# Interface mutations in a nanobody designed against a RelE/ParE family toxin

The target was a type II toxin-antitoxin system RelE/ParE family toxin from Verrucomicrobiota: MDVRIEDSAERDLLNGFWFYEDQDPGMGEYFLTKIREEIQELAGCGGVHRKRHGFHFCPARRFPHGFYYQITSETVKVYAVLDCRRSPRWIRRQLNSR

The starting binder was a 123-residue nanobody (VHH): QVQLQESGGGLVQAGGSLRLSCTTSGFSLALSIISWFRQAPGEEREFVGAIRVPGGRTDYADSVKGRFTISRDNAKNTFYLQMNSLKTEDTAVYYCAAKNIFLSSGPDEYDYWGQGTQVTVSS

Predicted starting complex, target first:
Amino acid sequence: MDVRIEDSAERDLLNGFWFYEDQDPGMGEYFLTKIREEIQELAGCGGVHRKRHGFHFCPARRFPHGFYYQITSETVKVYAVLDCRRSPRWIRRQLNSR
Amino acid sequence: QVQLQESGGGLVQAGGSLRLSCTTSGFSLALSIISWFRQAPGEEREFVGAIRVPGGRTDYADSVKGRFTISRDNAKNTFYLQMNSLKTEDTAVYYCAAKNIFLSSGPDEYDYWGQGTQVTVSS
């Protein structure tokens, strides 16, 4: 399957970049690199993850984030990449606008 | 409707300076890499330098390090290649290219290219 990053997930990725880069130079780039690798893996196993809040949910391995995605027309569409340490209310609010 | 357009090319004497511009439109810059390439007649296209939009880090080919600088206009979708201490070997068509870090699936392939601008360095 093809993998697509929706605009809302792009914003999440940029926010994650600055969150880590502000802590240590180079960590933002490392975050993007590792998250990209894991998102590309969804092409092989997309749809096997159970849903949360109307999206399939896959936890990231290298960072405390989760991928929220849907499958449409044999395409994995990633709608959110959110820090799972944020409150459940915050996460629901993010996903309700997506 | 993604567009990249180079400008600022021309004729310059060896030892001189020239600044190229690359104006971008029609795509998000937030997770982009913007690069400059050049190609002389009969030669393969050569990487010149790149800027990663998040963070602003730059990287340059060894042949241009210390002479060329890539920068971005803070308020605009315009990127610059400042070329100083030019040599006749720098004569080429210069291209700007862009890719989104997450949409690119091949080895170091760029998704969008400008049409190029000619730089000619005379001795």

The target site comprised the strand residues V3, R4 and I5 and the helical residues E10, R11, L13, L14, F17, W18, E29, L32, R36, I39 and Q40. Numbering is sequential along each chain and follows no antibody scheme. All structures and binding outcomes were computed, not measured. Each candidate was compared with its parent, the best design up to that point.

## The three CDR loops

With S104G in CDR3, the complex was predicted to remain about as stable as before. Neither the starting design nor this candidate could be placed reliably on the target, so no contacts could be compared. The starting design remained the parent.

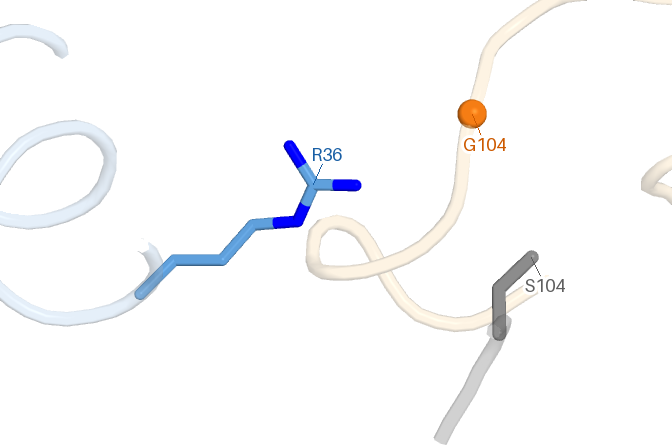
S104G near target R36, with the parent overlaid on the candidate's pose (old side chain gray, new side chain orange, target residues blue). Each close-up shows one of several predicted models, with close polar atoms joined by dashes; the text counts only contacts that most of the models share.

The L31Y+G55I+I101D candidate, mutated in CDR1, CDR2 and CDR3 respectively, was expected to bind more weakly than the parent. It added bulk at 31 and 55 and a charge at 101, but its placement was also uncertain, and no single mutation could be blamed.

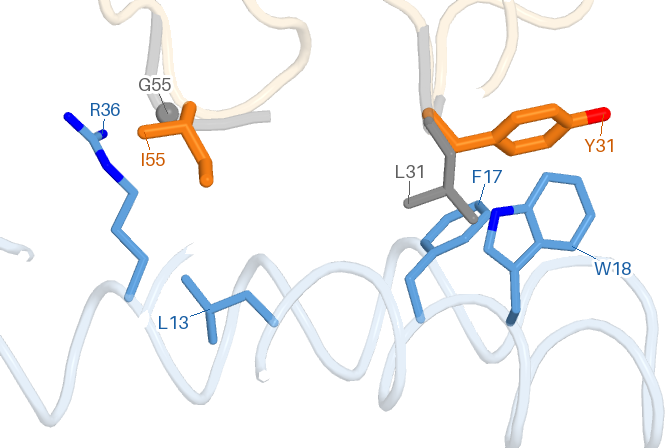
L31Y and G55I with target L13, F17, W18 and R36, the parent overlaid on the candidate's pose.

After P54L+I101Y+F102Q, spanning CDR2 and CDR3, the binder was predicted to hold the target more loosely than the parent did. Again, no dependable binding geometry emerged to explain the result.

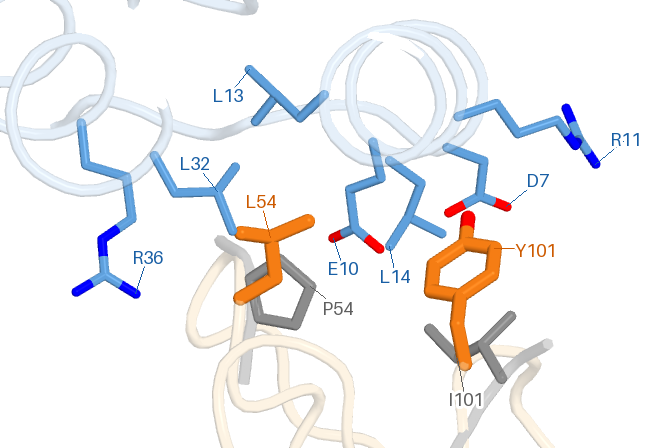
P54L and I101Y with target residues including E10, L14, L32 and R36, the parent overlaid on the candidate's pose.

## CDR3 and neighbouring loops at the target's strand and helices

Predicted binding after F102I in CDR3 was far better than that of the parent. The previously uncertain complex now had a defined geometry, in which binder I102 nestled among target I5, L13, R36 and I39 and its backbone hydrogen-bonded to target Q40. This largely aliphatic pocket probably accommodated a compact, branched side chain more readily than a phenyl ring. F102I was carried forward.

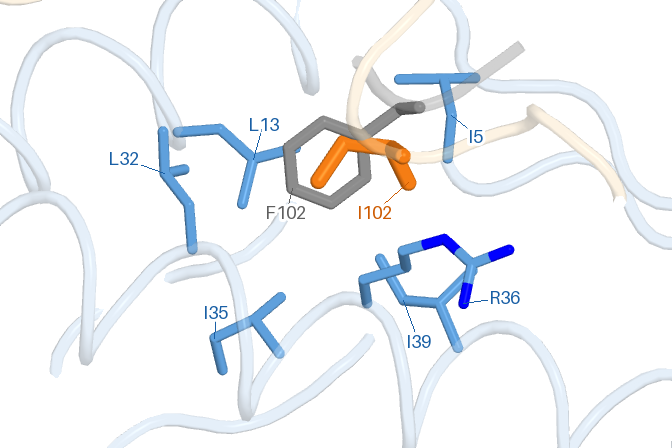
F102I with target I5, L13, L32, I35, R36 and I39.

Owing to A30V+L103R+S105E, in CDR1 and CDR3, the modelled complex weakened. Binder L103 had lain against target V3 and I5, whereas R103 hydrogen-bonded to the I5 backbone and formed salt bridges with target D7 and E10. Binder V30 and L31 gained contact with target L14, binder N100 hydrogen-bonded to E10, and position 105 still only grazed target R36. However, binder I102 lost its contact with I39 and its bond to Q40, which may have outweighed these additions.

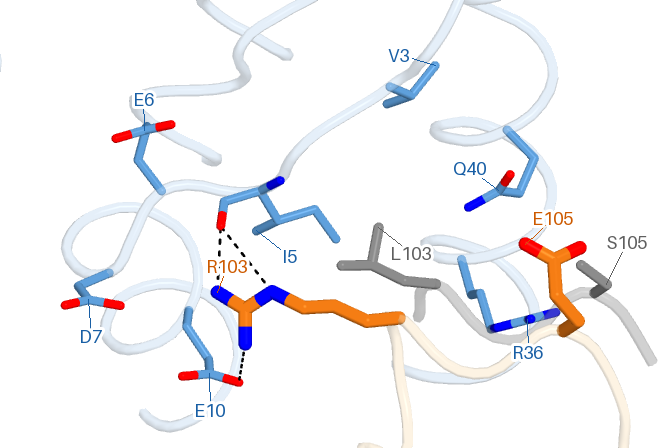
L103R and S105E with target residues including V3, I5, D7, E10 and R36.

The S105P candidate was expected to bind more weakly than the parent. The CDR3 serine had only brushed target R36, while the proline made a backbone hydrogen bond to it. That gain did not explain the outcome, although proline may have constrained this version of the loop unfavorably.

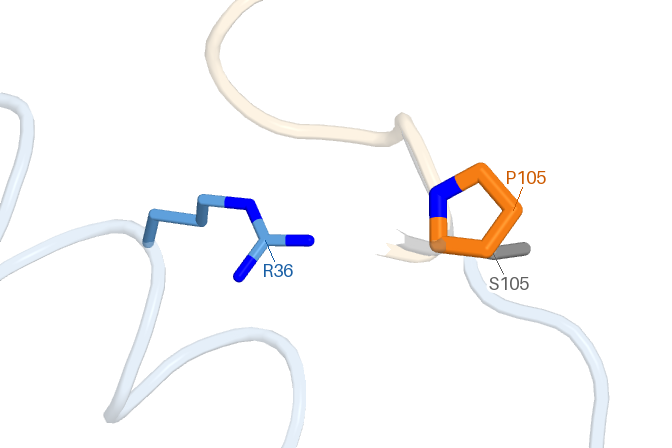
S105P with target R36.

After I102S, the binder was predicted to grip the target far more loosely. Isoleucine had occupied the pocket lined by target I5, L13, R36 and I39, and with serine the binder could no longer be positioned reliably. A small, polar side chain presumably left that nonpolar surface unfilled.

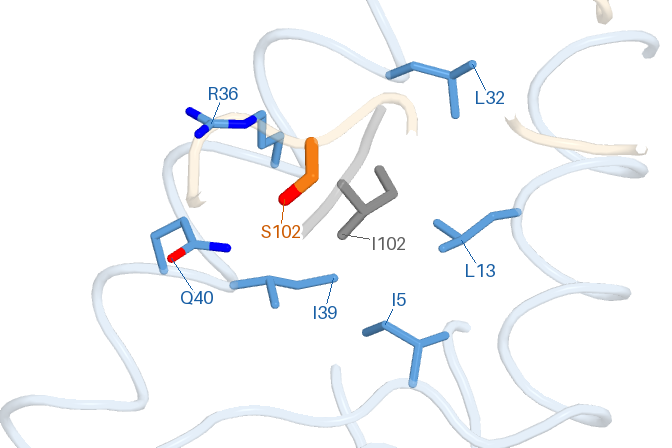
I102S overlaid on the parent's pose, with target I5, L13, L32, R36, I39 and Q40.

Computed binding after G55V in CDR2 was far worse than that of the parent. Glycine had sat at the edge of target F17 and W18, and the valine candidate had no well-defined placement. The loop may have needed glycine's small size or backbone freedom beside these aromatic rings.

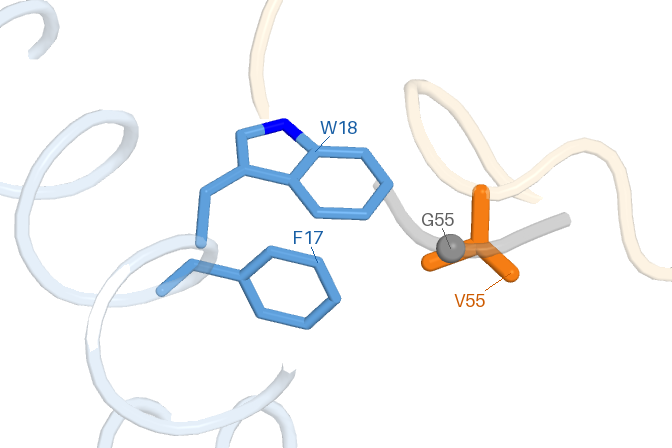
G55V with target F17 and W18.

Owing to L103R alone, the modelled complex weakened greatly. Leucine's contact with target V3 and I5 gave way to an uncertain binding geometry, suggesting that this nonpolar face of the strand suited a long, charged side chain poorly. The penalty had been milder alongside A30V+S105E, but neither arginine candidate matched the parent.

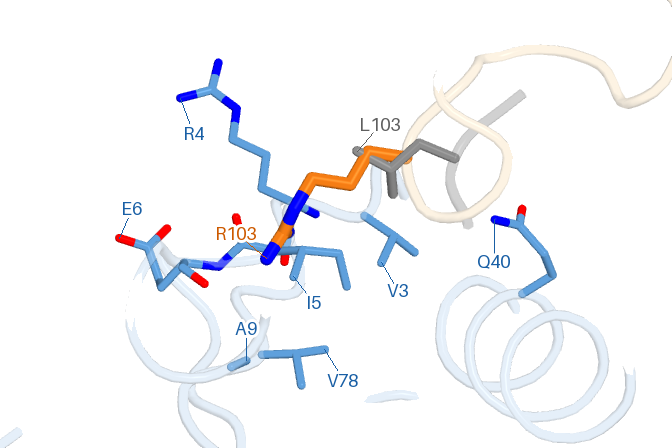
L103R overlaid on the parent's pose, with target residues including V3, R4, I5 and E6.

The L103V+S104G+S105P candidate was expected to bind more strongly than the parent. Binder V103 kept leucine's contacts with target V3 and I5 and added R4. Binder G104 preserved the backbone hydrogen bond to target R36, and P105, like the serine before it, only skimmed that arginine. Elsewhere, binder L31 gained contact with target L14, and binder I102 with target L32.

Valine favors extended backbones, which may have helped beside the target strand, and glycine may have offset the rigidity of a proline that had been unfavorable alone. The gain could not be assigned to any one mutation, and all three were carried forward with F102I.

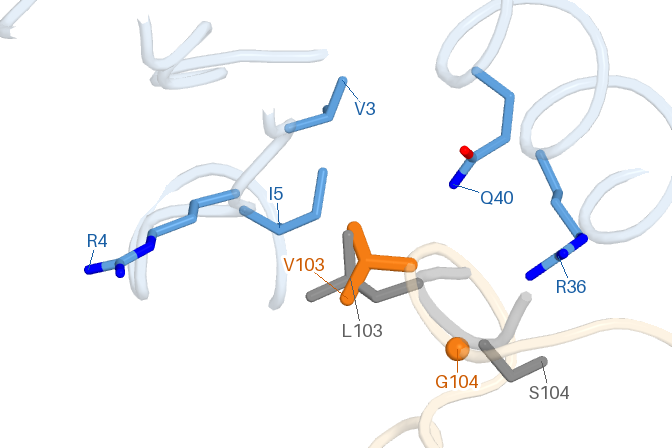
L103V and S104G with target V3, R4, I5, R36 and Q40.

After G55I+R57N+V103N, the binder was predicted to hold on far more loosely than its new parent. The mutations replaced the CDR2 glycine beside target F17 and W18, removed the arginine that had formed a salt bridge with target E29, and put a polar amide where valine had met the strand. No reliable placement remained, and any of these changes could have contributed.

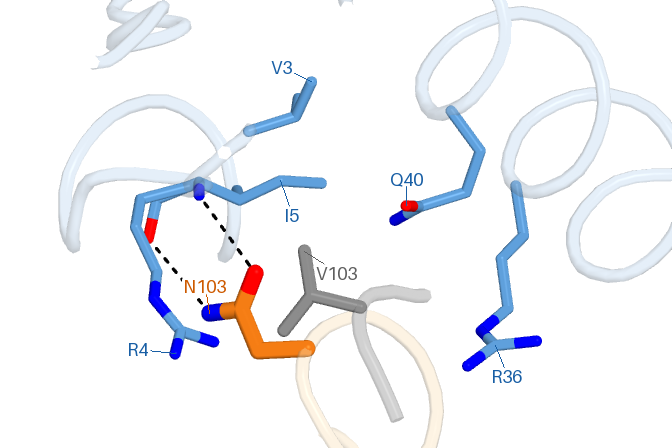
V103N with target V3, R4, I5, R36 and Q40.

## The CDR1 and CDR2 flanks and the central pocket

Predicted binding after A30L in CDR1 was better than that of the parent. Alanine had rested against target E10 and L14, whereas leucine made only glancing contact with E10, R11 and L14, so direct packing did not account for the improvement. Binder N100 gained a hydrogen bond to target E10, suggesting an indirect benefit from a small shift of the loops. A30L was carried forward.

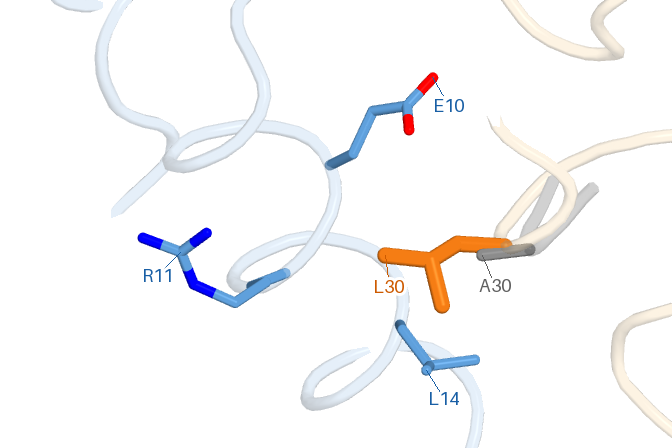
A30L with target E10, R11 and L14.

Owing to I102R, the modelled complex weakened sharply. In the parent, this CDR3 isoleucine lay among target I5, L13, L32, R36 and I39, with backbone hydrogen bonds to R36 and Q40. Arginine left the binding geometry unresolved, probably because a long, positive side chain was ill suited to a hydrophobic pocket bordered by another arginine.

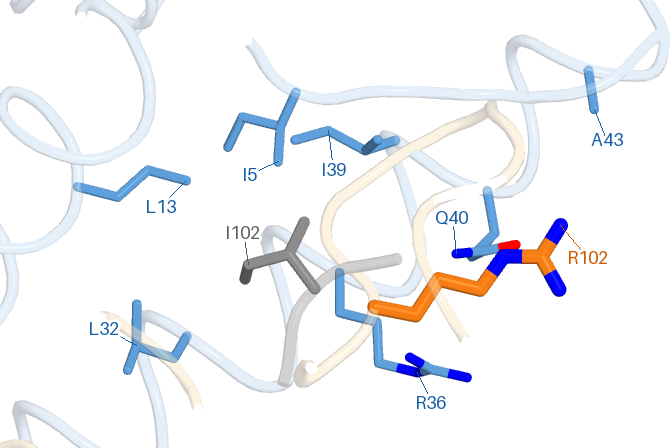
I102R overlaid on the parent's pose, with target residues including I5, L13, L32, R36 and I39.

The R52I candidate was expected to bind far more weakly than the parent. The CDR2 arginine had made only marginal contact with target E29, while isoleucine leaned against target W18. These contacts did not explain so large a loss, though removing a positive charge near E29 may have played a part.

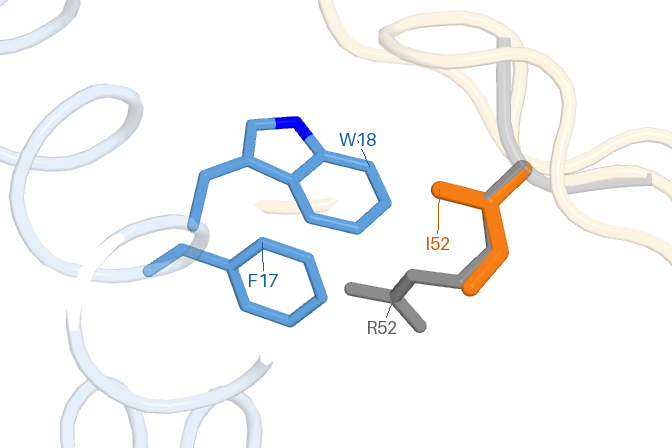
R52I with target F17 and W18, the parent overlaid on the candidate's pose.

After G55F, the binder was predicted to hold the target much more loosely. Phenylalanine pressed against target F17 and W18, which glycine had scarcely reached, but packing was lost between binder R57 and target E29 and between binder I101 and target L32. The larger residue seemed to gain local contact by disturbing the fit elsewhere. Together with G55V, this pointed to a preference for glycine.

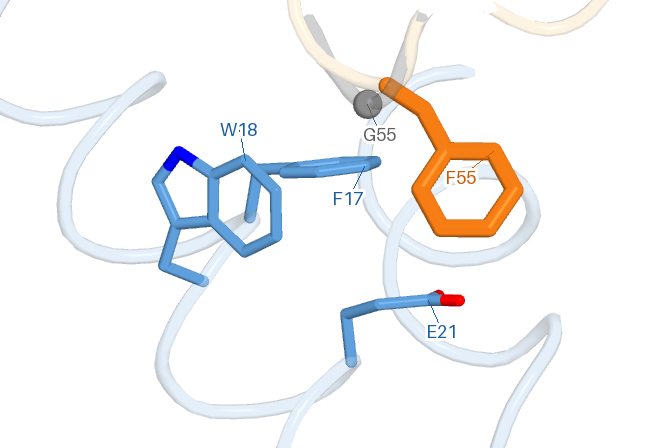
G55F with target F17, W18 and E21.

Computed binding after L30F in CDR1 was far worse than that of the parent. Phenylalanine kept light contact with target E10 and L14 but not R11, and binder R57, over in CDR2, lost its packing against target E29. A rigid ring may have shifted the binder in a way that the more adaptable leucine did not.

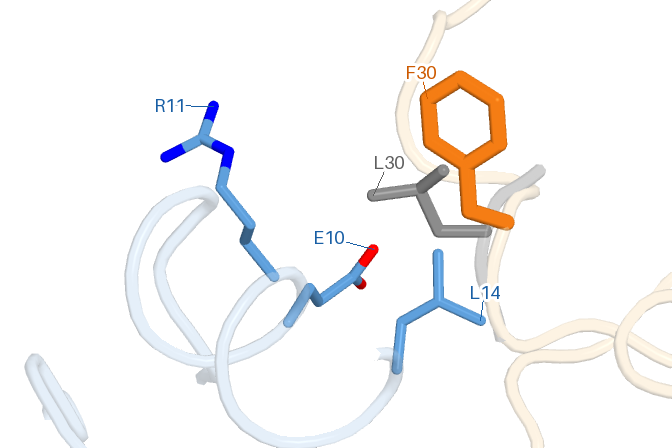
L30F with target E10, R11 and L14.

## The assembled interface

The best design carried A30L+F102I+L103V+S104G+S105P. Its interface was modelled with confidence, and it was predicted to bind far better than the starting design.

Its sequence was: QVQLQESGGGLVQAGGSLRLSCTTSGFSLLLSIISWFRQAPGEEREFVGAIRVPGGRTDYADSVKGRFTISRDNAKNTFYLQMNSLKTEDTAVYYCAAKNIIVGPGPDEYDYWGQGTQVTVSS

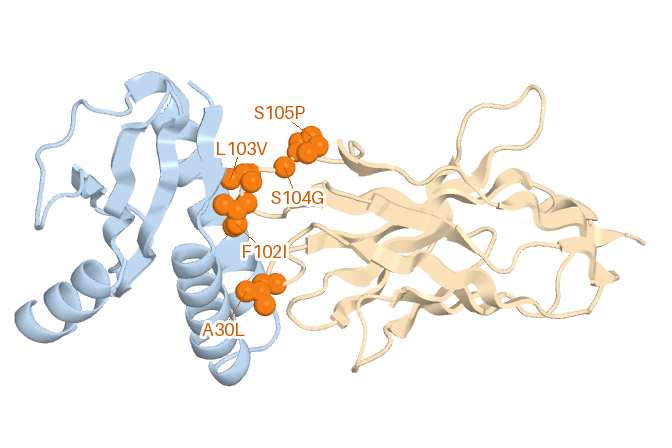
The whole final complex, with the target pale blue, the binder pale orange and the side chains that differ from the start as orange spheres.

The predictions favored an interface centered on CDR3. Binder position 102 called for a compact, branched hydrophobic residue among target I5, L13, L32, R36 and I39, with isoleucine far ahead of phenylalanine, serine and arginine. Position 103 suited an aliphatic side chain along target V3, R4 and I5, best supplied by valine together with G104 and P105. The backbone of binder I101, I102 and G104 hydrogen-bonded to target R36, and that of I102 also to Q40.

On the CDR1 side, binder L31 lay against target E10, L13, L14 and L32, while binder S28 and the CDR3 residue N100 hydrogen-bonded to E10, although none of these positions was varied alone. Leucine was preferred at 30. In CDR2, binder P54 met target F17 and binder R57 paired with target E29, and the predictions favored keeping R52 and G55.

They disfavored aromatic rings at 30, 55 and 102, polar or charged side chains at 102 and 103, and proline at 105 without its neighbouring mutations. New salt bridges or aromatic contacts brought no predicted benefit in candidates that also gave up established contacts elsewhere.